Engineer: The target is [ribosomal protein bS18]-alanine N-acetyltransferase from Bacillota.

Target sequence: MENLLIRPMKKRDLDQVLKIEEEVFSGSSWSKKAFINELKNKYSYYLVVTIADNIIGYIGGWLIFDEAHITTLAVSKEFRRQGIATGILEEFFEDIRNDNILKATLEVRVSNQGARKLYLKEGFVELGIRKNYYSDNQEDAIIMWKEL

Starting minibinder: ERLLSQEEVKAFTIDFMNGRLDGKVKLTKEEVEQVERELEKIFKEFGGKKYYTKHQVTQIILLAVEAMPIFAFFNYR

Predicted starting complex, target first:
Amino acid sequence: MENLLIRPMKKRDLDQVLKIEEEVFSGSSWSKKAFINELKNKYSYYLVVTIADNIIGYIGGWLIFDEAHITTLAVSKEFRRQGIATGILEEFFEDIRNDNILKATLEVRVSNQGARKLYLKEGFVELGIRKNYYSDNQEDAIIMWKEL
Amino acid sequence: ERLLSQEEVKAFTIDFMNGRLDGKVKLTKEEVEQVERELEKIFKEFGGKKYYTKHQVTQIILLAVEAMPIFAFFNYR
Repeated sequence: MENLLIRPMKKRDLDQVLKIEEEVFSGSSWSKKAFINELKNKYSYYLVVTIADNIIGYIGGWLIFDEAHITTLAVSKEFRRQGIATGILEEFFEDIRNDNILKATLEVRVSNQGARKLYLKEGFVELGIRKNYYSDNQEDAIIMWKEL
Repeated sequence: ERLLSQEEVKAFTIDFMNGRLDGKVKLTKEEVEQVERELEKIFKEFGGKKYYTKHQVTQIILLAVEAMPIFAFFNYR
């Protein structure tokens, strides 16, 4: 991938982020206002990955005490299976480890085998279940944790 | 590890939630009272303990955010 850049998400990125958001999360996509609020929140940390100034993926989460709670990770369908999710996830961990974050957690749909495999490879372990967590189809979430 | 009292958890949850809003907008008095009511319910679910670990506080904050209508625009996945 030529000219890949990982950098903090900015308000000007949100039109492109929202296109990916709708592509990836459709019926459960965040609004522009939700992203704006996350970008202004002192407890949040959000990155984008770009090719030639085009947004192709993003990650974000909450940094609370010594723990990170990843709230979103998405890669445009066109660019999947090229290590981009791994790359932005590892950059996110490197950045937050420098801020004394020691653990990360996330929720993922039971049915999302691709994401679950990615997270297992990245050192997360499956430690719990939130029943009926996803309101759109009442799907359970797997709770995953990683020591950083 | 330092534990947090219920009152410290309430204060931190309010601060966290204010940090999620535009810096010019803060929770109203009514919204703060609602957060405190939701936290009382959540504390009972954790056995009504007087003190909580940082890990427990993180989980309590997540539950409190999910319970508040003002944050209904977030889809956690």

Analyst: The structures and outcomes here are computed, not measured, with each effect judged at a predicted interface.

Engineer: What does p.Arg77His do to the binder?

Analyst: The start has no reliable pose, so Arg77's contacts are unknown. Predicted affinity stays about level, and the start remains the running best. His77 hydrogen-bonds to target Glu21, pairs backbones with target Thr71, and rests against target Glu21, Phe25, Trp30 and Thr72. Why these contacts bring no gain is unclear.

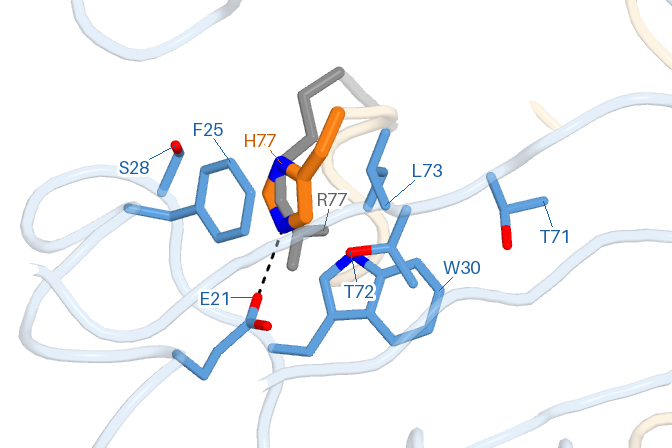
The p.Arg77His swap, old side chain gray and new orange, with target residues including Glu21, Phe25 and Trp30 in blue. Dashes in these pictures mark polar contacts in a single prediction; a bond that most other predictions lack is treated as absent in the text.

Engineer: And p.Phe12Ile/p.Asp15Glu, in the first helix?

Analyst: Neither original residue has dependable contacts. This mutant performs much like the start in silico and is set aside. Its placement is also uncertain, leaving no chemistry to interpret.

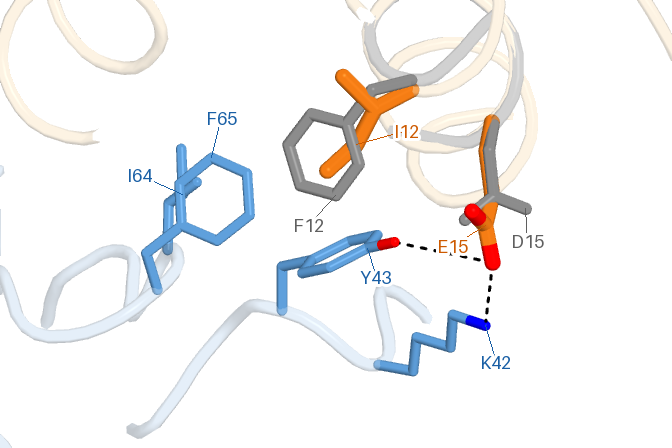
The p.Phe12Ile/p.Asp15Glu swaps with target Lys42, Tyr43, Ile64 and Phe65.

Engineer: What about p.Phe12Leu/p.Phe73Glu?

Analyst: These phenylalanines, in the first helix and the tail loop, likewise have no known partners. The mutant outperforms the start in silico and becomes the running best. Leu12 lies against target Phe65, and Glu73 hydrogen-bonds to target Ser31. Both pairings make chemical sense, but neither swap can take sole credit.

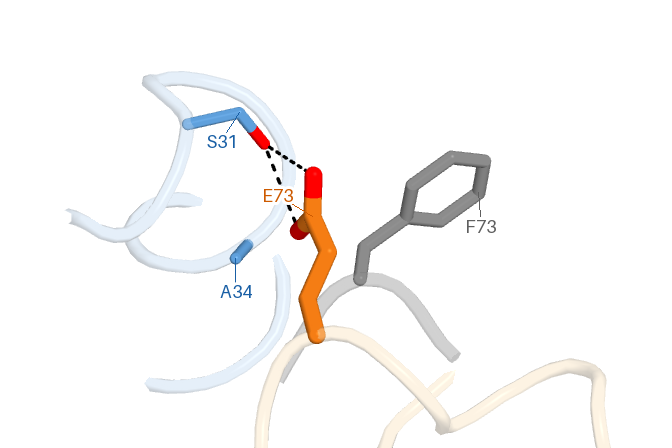
The p.Phe73Glu swap with target Ser31 and Ala34.

Engineer: How does p.His55Asn fare, in the third helix?

Analyst: His55 hydrogen-bonds to target Glu67 and sits against both it and target Trp145. Predicted affinity decreases, so histidine stays. The mutant cannot be placed reliably; asparagine may be too small to serve both partners.

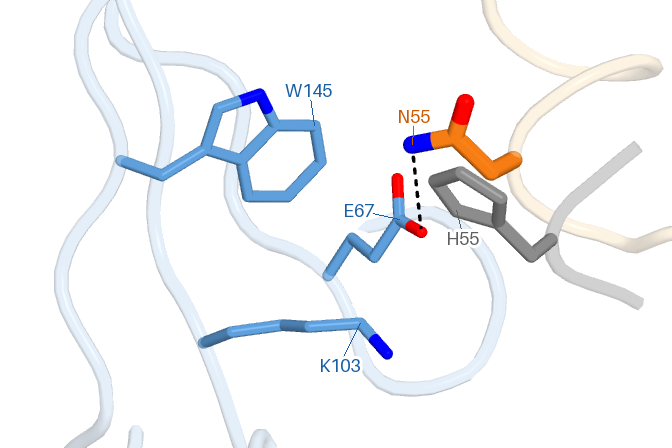
The p.His55Asn swap with target Glu67, Lys103 and Trp145.

Engineer: What happens with p.Phe16Tyr?

Analyst: Phe16, in the first helix, nestles among target Tyr43, Trp62 and Ile64. The mutant underperforms the running best in silico and is dropped. Its pose is uncertain, but a hydroxyl may be unwelcome in this largely nonpolar patch.

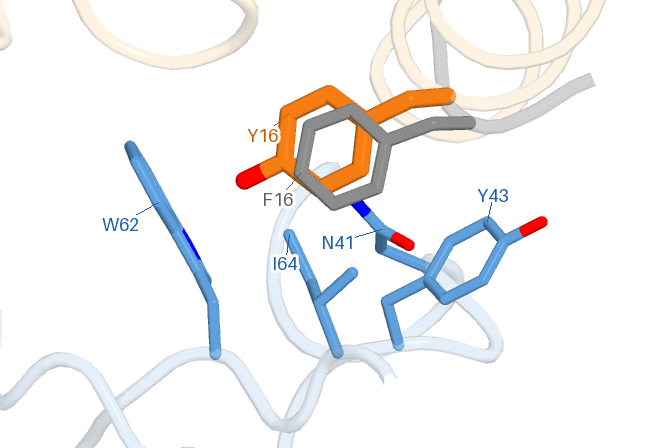
The p.Phe16Tyr swap with target Tyr43, Trp62 and Ile64.

Engineer: And p.Phe16Trp?

Analyst: It replaces the same ring on the same patch. Predicted affinity decreases, again without a trustworthy pose, and Phe16 stays. Both replacements are larger than phenylalanine, which suggests limited room.

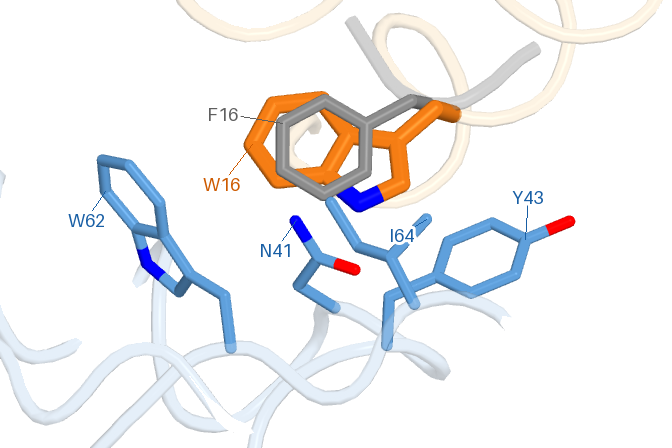
The p.Phe16Trp swap with target Tyr43, Trp62 and Ile64.

Engineer: What does p.Asp22Gly do?

Analyst: Asp22, in a binder loop, makes a salt bridge with target Lys40 and a backbone hydrogen bond to target Asn37. Predicted affinity increases, making this the running best. Gly22 only grazes those residues, and binder Ile61 eases off target Ile64. The contacts don't explain the gain, though glycine's backbone freedom might relax the loop.

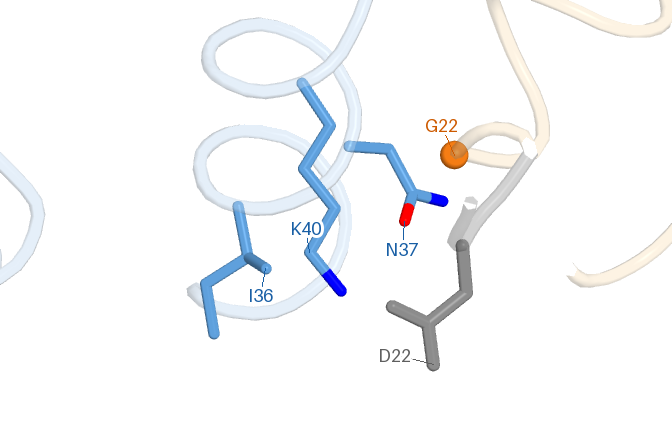
The p.Asp22Gly swap with target Ile36, Asn37 and Lys40.

Engineer: How about p.His55Trp?

Analyst: His55 still hydrogen-bonds to target Glu67 and touches target Trp145. In silico, the mutant underperforms by a wide margin and is discarded. Trp55 keeps the ring contact but loses the hydrogen bond, while binder Thr58 bonds to target Glu67 and leaves target Ile64. The bulkier ring probably cannot reproduce histidine's geometry.

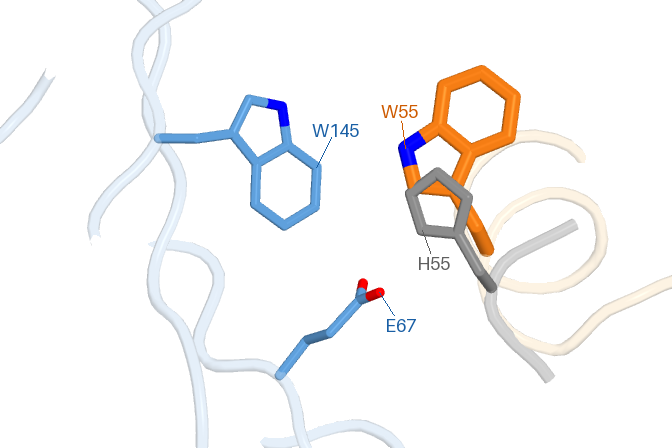
The p.His55Trp swap with target Glu67 and Trp145.

Engineer: And p.Tyr76Gln, in the tail?

Analyst: Tyr76 only brushes target Ser28 and Tyr134. This mutant outperforms the running best in silico and replaces it. Gln76 settles against target Tyr133 and Tyr134, where a slim, flexible polar side chain seems to fit better than a ring.

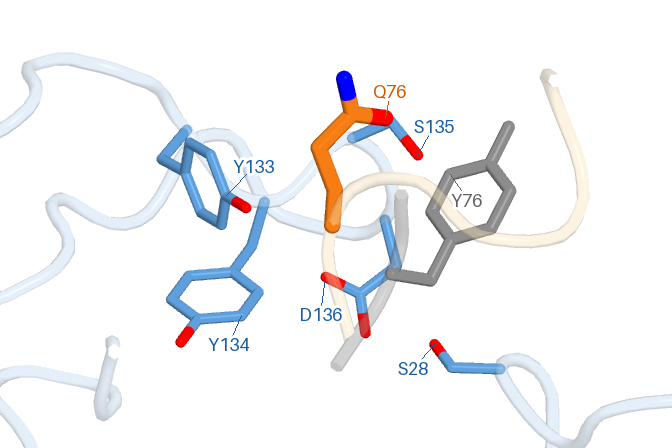
The p.Tyr76Gln swap with target Ser28, Tyr133, Tyr134 and Ser135.

Engineer: What comes of p.His55Lys?

Analyst: It removes the histidine that spans target Glu67 and Trp145. Predicted affinity decreases sharply, so His55 remains. Lys55 makes scant contact with target Glu67 despite their opposite charges. Binder Thr58, Leu62 and Gln76 also lose their packing against target Glu67, Ile64 and Tyr133, respectively. Charge apparently cannot replace a compact, hydrogen-bonding ring.

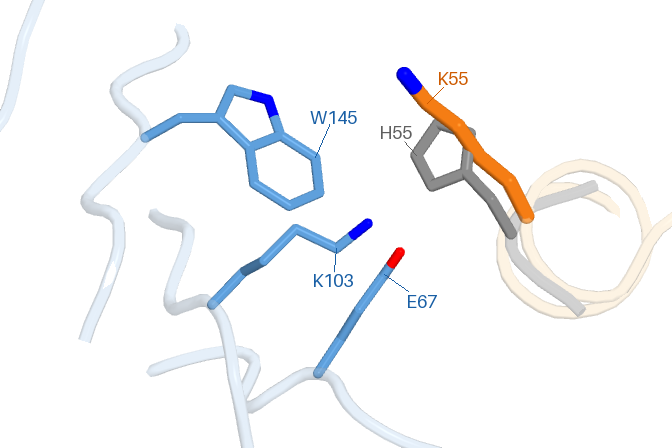
The p.His55Lys swap with target Glu67, Lys103 and Trp145.

Engineer: What about p.Glu66Trp/p.Arg77Ile?

Analyst: Glu66, in the third helix, forms a salt bridge with target Arg130. Binder Arg77 forms another with target Glu21, hydrogen-bonds to target Thr72, and lies along target Phe25, Ser28 and Trp30. The mutant underperforms badly in silico and is dropped. It has no dependable pose. Losing both charge pairs is a plausible cause, but the swaps cannot be separated.

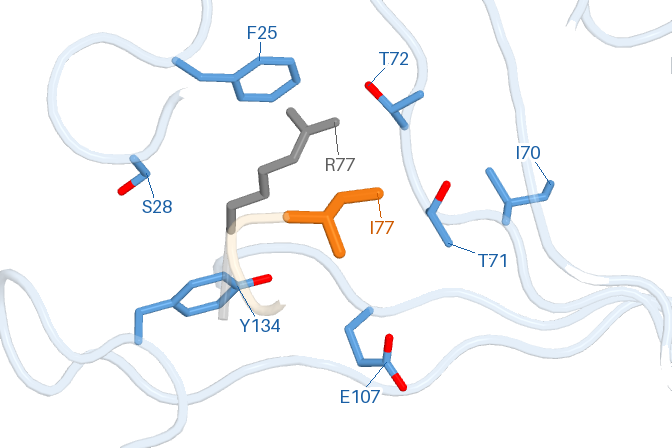
The p.Arg77Ile swap, overlaid on the earlier design's pose, with target Phe25, Ser28 and Thr72.

Engineer: And p.Glu66Gln/p.Phe74Leu?

Analyst: Glu66 pairs with target Arg130, while Phe74 in the tail covers target Trp30, Ala34 and Glu38. Predicted affinity decreases, and neither swap is kept. Gln66 merely skims target Arg130 and Tyr133, Leu74 retains only target Trp30, and contacts shift elsewhere. The missing charge, the smaller side chain or both could be responsible.

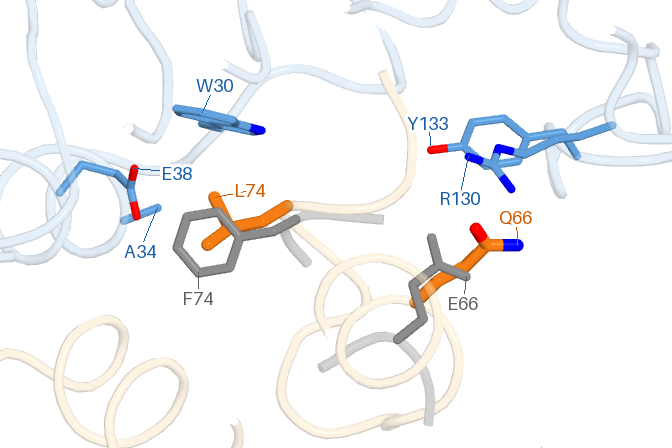
The p.Glu66Gln/p.Phe74Leu swaps with target Trp30, Ala34, Glu38 and Arg130.

Engineer: How does p.Glu73Ala fare?

Analyst: Glu73 hydrogen-bonds to the backbone and side chain of target Ser31. Predicted affinity is essentially unchanged, so the running best keeps glutamate. Ala73 finds no lasting partner, suggesting those bonds add little, perhaps because water can replace them.

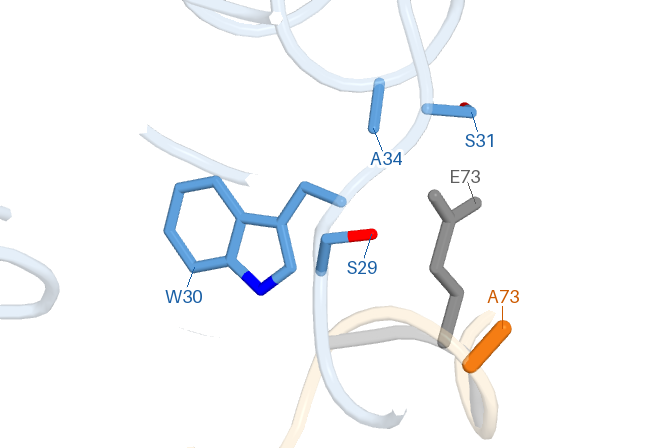
The p.Glu73Ala swap with target Trp30, Ser31 and Ala34.

Engineer: And p.Leu62Ile/p.Glu73Ala?

Analyst: Binder Leu62, in the third helix, presses against target Trp62, Ile64 and His69, while Glu73 bonds to target Ser31. The pair underperforms in silico and is set aside. Ile62 loses target Ile64 and Ala73 has no stable contact, although binder His55, Ile61 and Glu66 gain contacts. Since p.Glu73Ala alone is neutral, isoleucine is the likely cause, perhaps because it branches closer to the backbone.

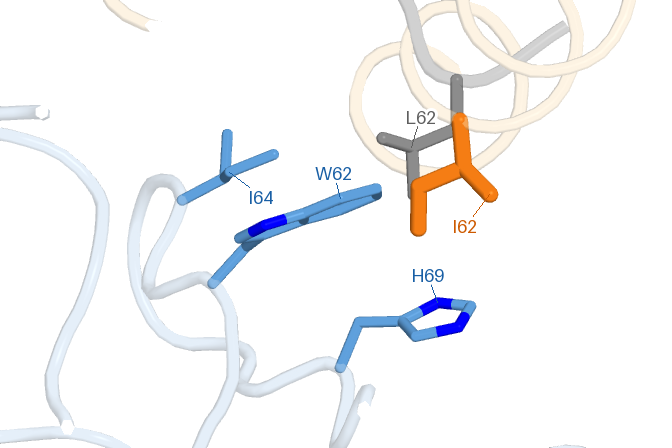
The p.Leu62Ile swap with target Trp62, Ile64 and His69.

Engineer: What happens with p.Ile61Val/p.Gln76Ile?

Analyst: Ile61, in the third helix, hardly reaches target Ile64, and Gln76 rests on target Tyr133 and Tyr134. Predicted affinity decreases steeply, so both originals stay. Val61 remains marginal, while Ile76 leaves the tyrosines for target Ser28, which binder Arg77 loses. A rearranged tail may explain the drop, though valine could contribute.

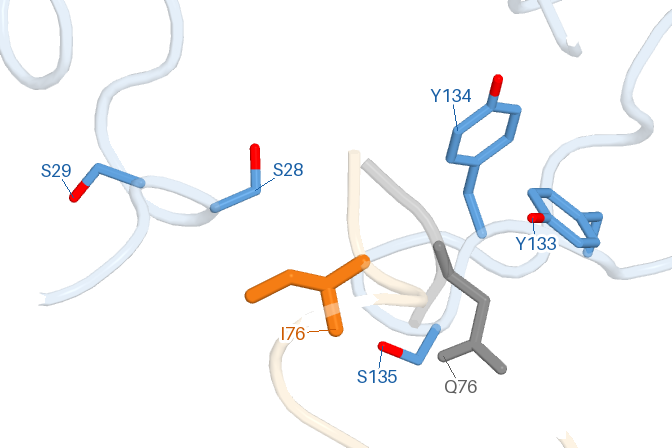
The p.Gln76Ile swap with target Ser28, Tyr133 and Tyr134.

Engineer: What does p.Arg20Leu do?

Analyst: Arg20, in the first helix, forms a salt bridge with target Glu38 and leans on target Trp62. The mutant greatly outperforms the running best in silico and takes its place. Leu20 keeps only the tryptophan contact. Binder Phe74 now reaches target Trp62 too, and binder Glu73 gains a backbone hydrogen bond to target Trp30, while binder Arg77 leaves target Ser28. Leucine may suit this aromatic surface better than a long charged chain, letting the tail settle alongside.

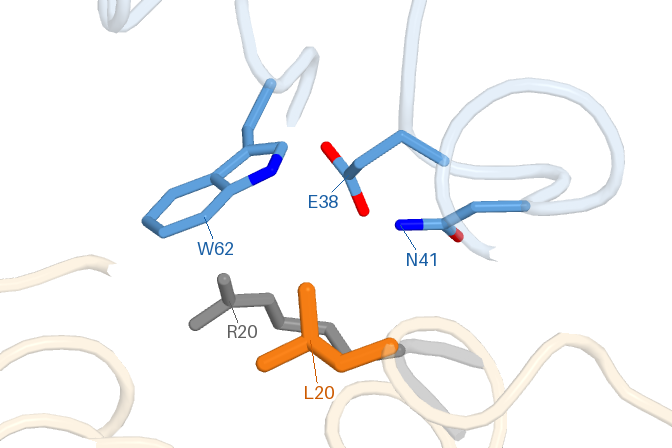
The p.Arg20Leu swap with target Glu38, Asn41 and Trp62.

Engineer: And p.Thr58Asn?

Analyst: Thr58, in the third helix, touches target Ile64, Glu67 and His69. The mutant roughly ties in silico, so threonine stays. Asn58 keeps the first two partners and hydrogen-bonds to the backbone of target Ile64, but loses target His69, and nearby packing shifts. The gains and losses may cancel.

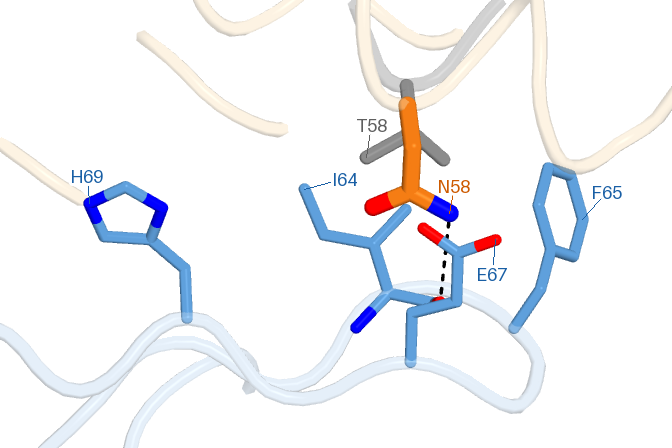
The p.Thr58Asn swap with target Ile64, Glu67 and His69.

Engineer: Which design is best overall?

Analyst: The one carrying p.Phe12Leu/p.Arg20Leu/p.Asp22Gly/p.Phe73Glu/p.Tyr76Gln. It far outperforms the start in silico, with a confidently predicted interface.

Final sequence: ERLLSQEEVKALTIDFMNGLLGGKVKLTKEEVEQVERELEKIFKEFGGKKYYTKHQVTQIILLAVEAMPIFAEFNQR

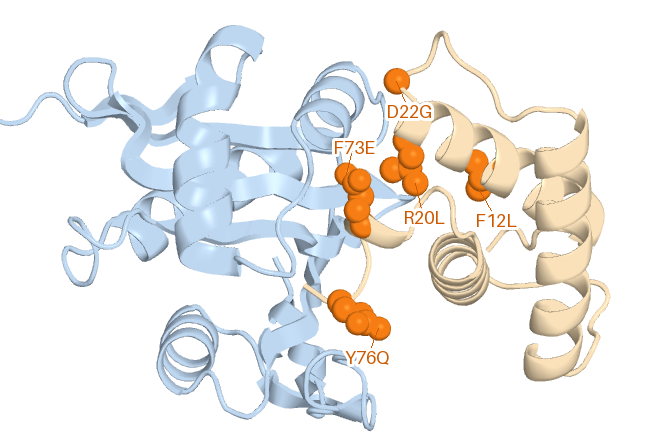
The final complex, target pale blue and binder pale orange, with side chains that differ from the start as orange spheres.

Engineer: What does this target want from a binder?

Analyst: The predictions favor well-fitted nonpolar side chains over target Tyr43, Trp62, Ile64 and Phe65. Binder Phe16, Leu20 and Leu62 gather around the tryptophan, while binder Leu4, Leu12, Val57 and Lys54 cover the phenylalanine.

Around that patch, they favor binder His55 between target Glu67 and Trp145, with a small polar residue at binder position 58. Binder Asp15 and Glu66 supply acids for target Lys42 and Arg130, though neither is changed alone.

In the tail, the favored design sets aromatic Phe74 against target Trp30 and Trp62, polar Gln76 in hydrogen bonds with target Ser135 and the backbone of target Tyr133, and positive Arg77 against target Glu21. Binder position 73 accepts glutamate or alanine.

The predictions argue against larger rings at binder position 16, against asparagine, tryptophan or lysine at 55, and probably against isoleucine at 62. Isoleucine at 76 or 77 is suspect, but only from paired swaps. Not every salt bridge deserves keeping: predicted affinity increases when those at binder positions 20 and 22 give way to leucine and glycine.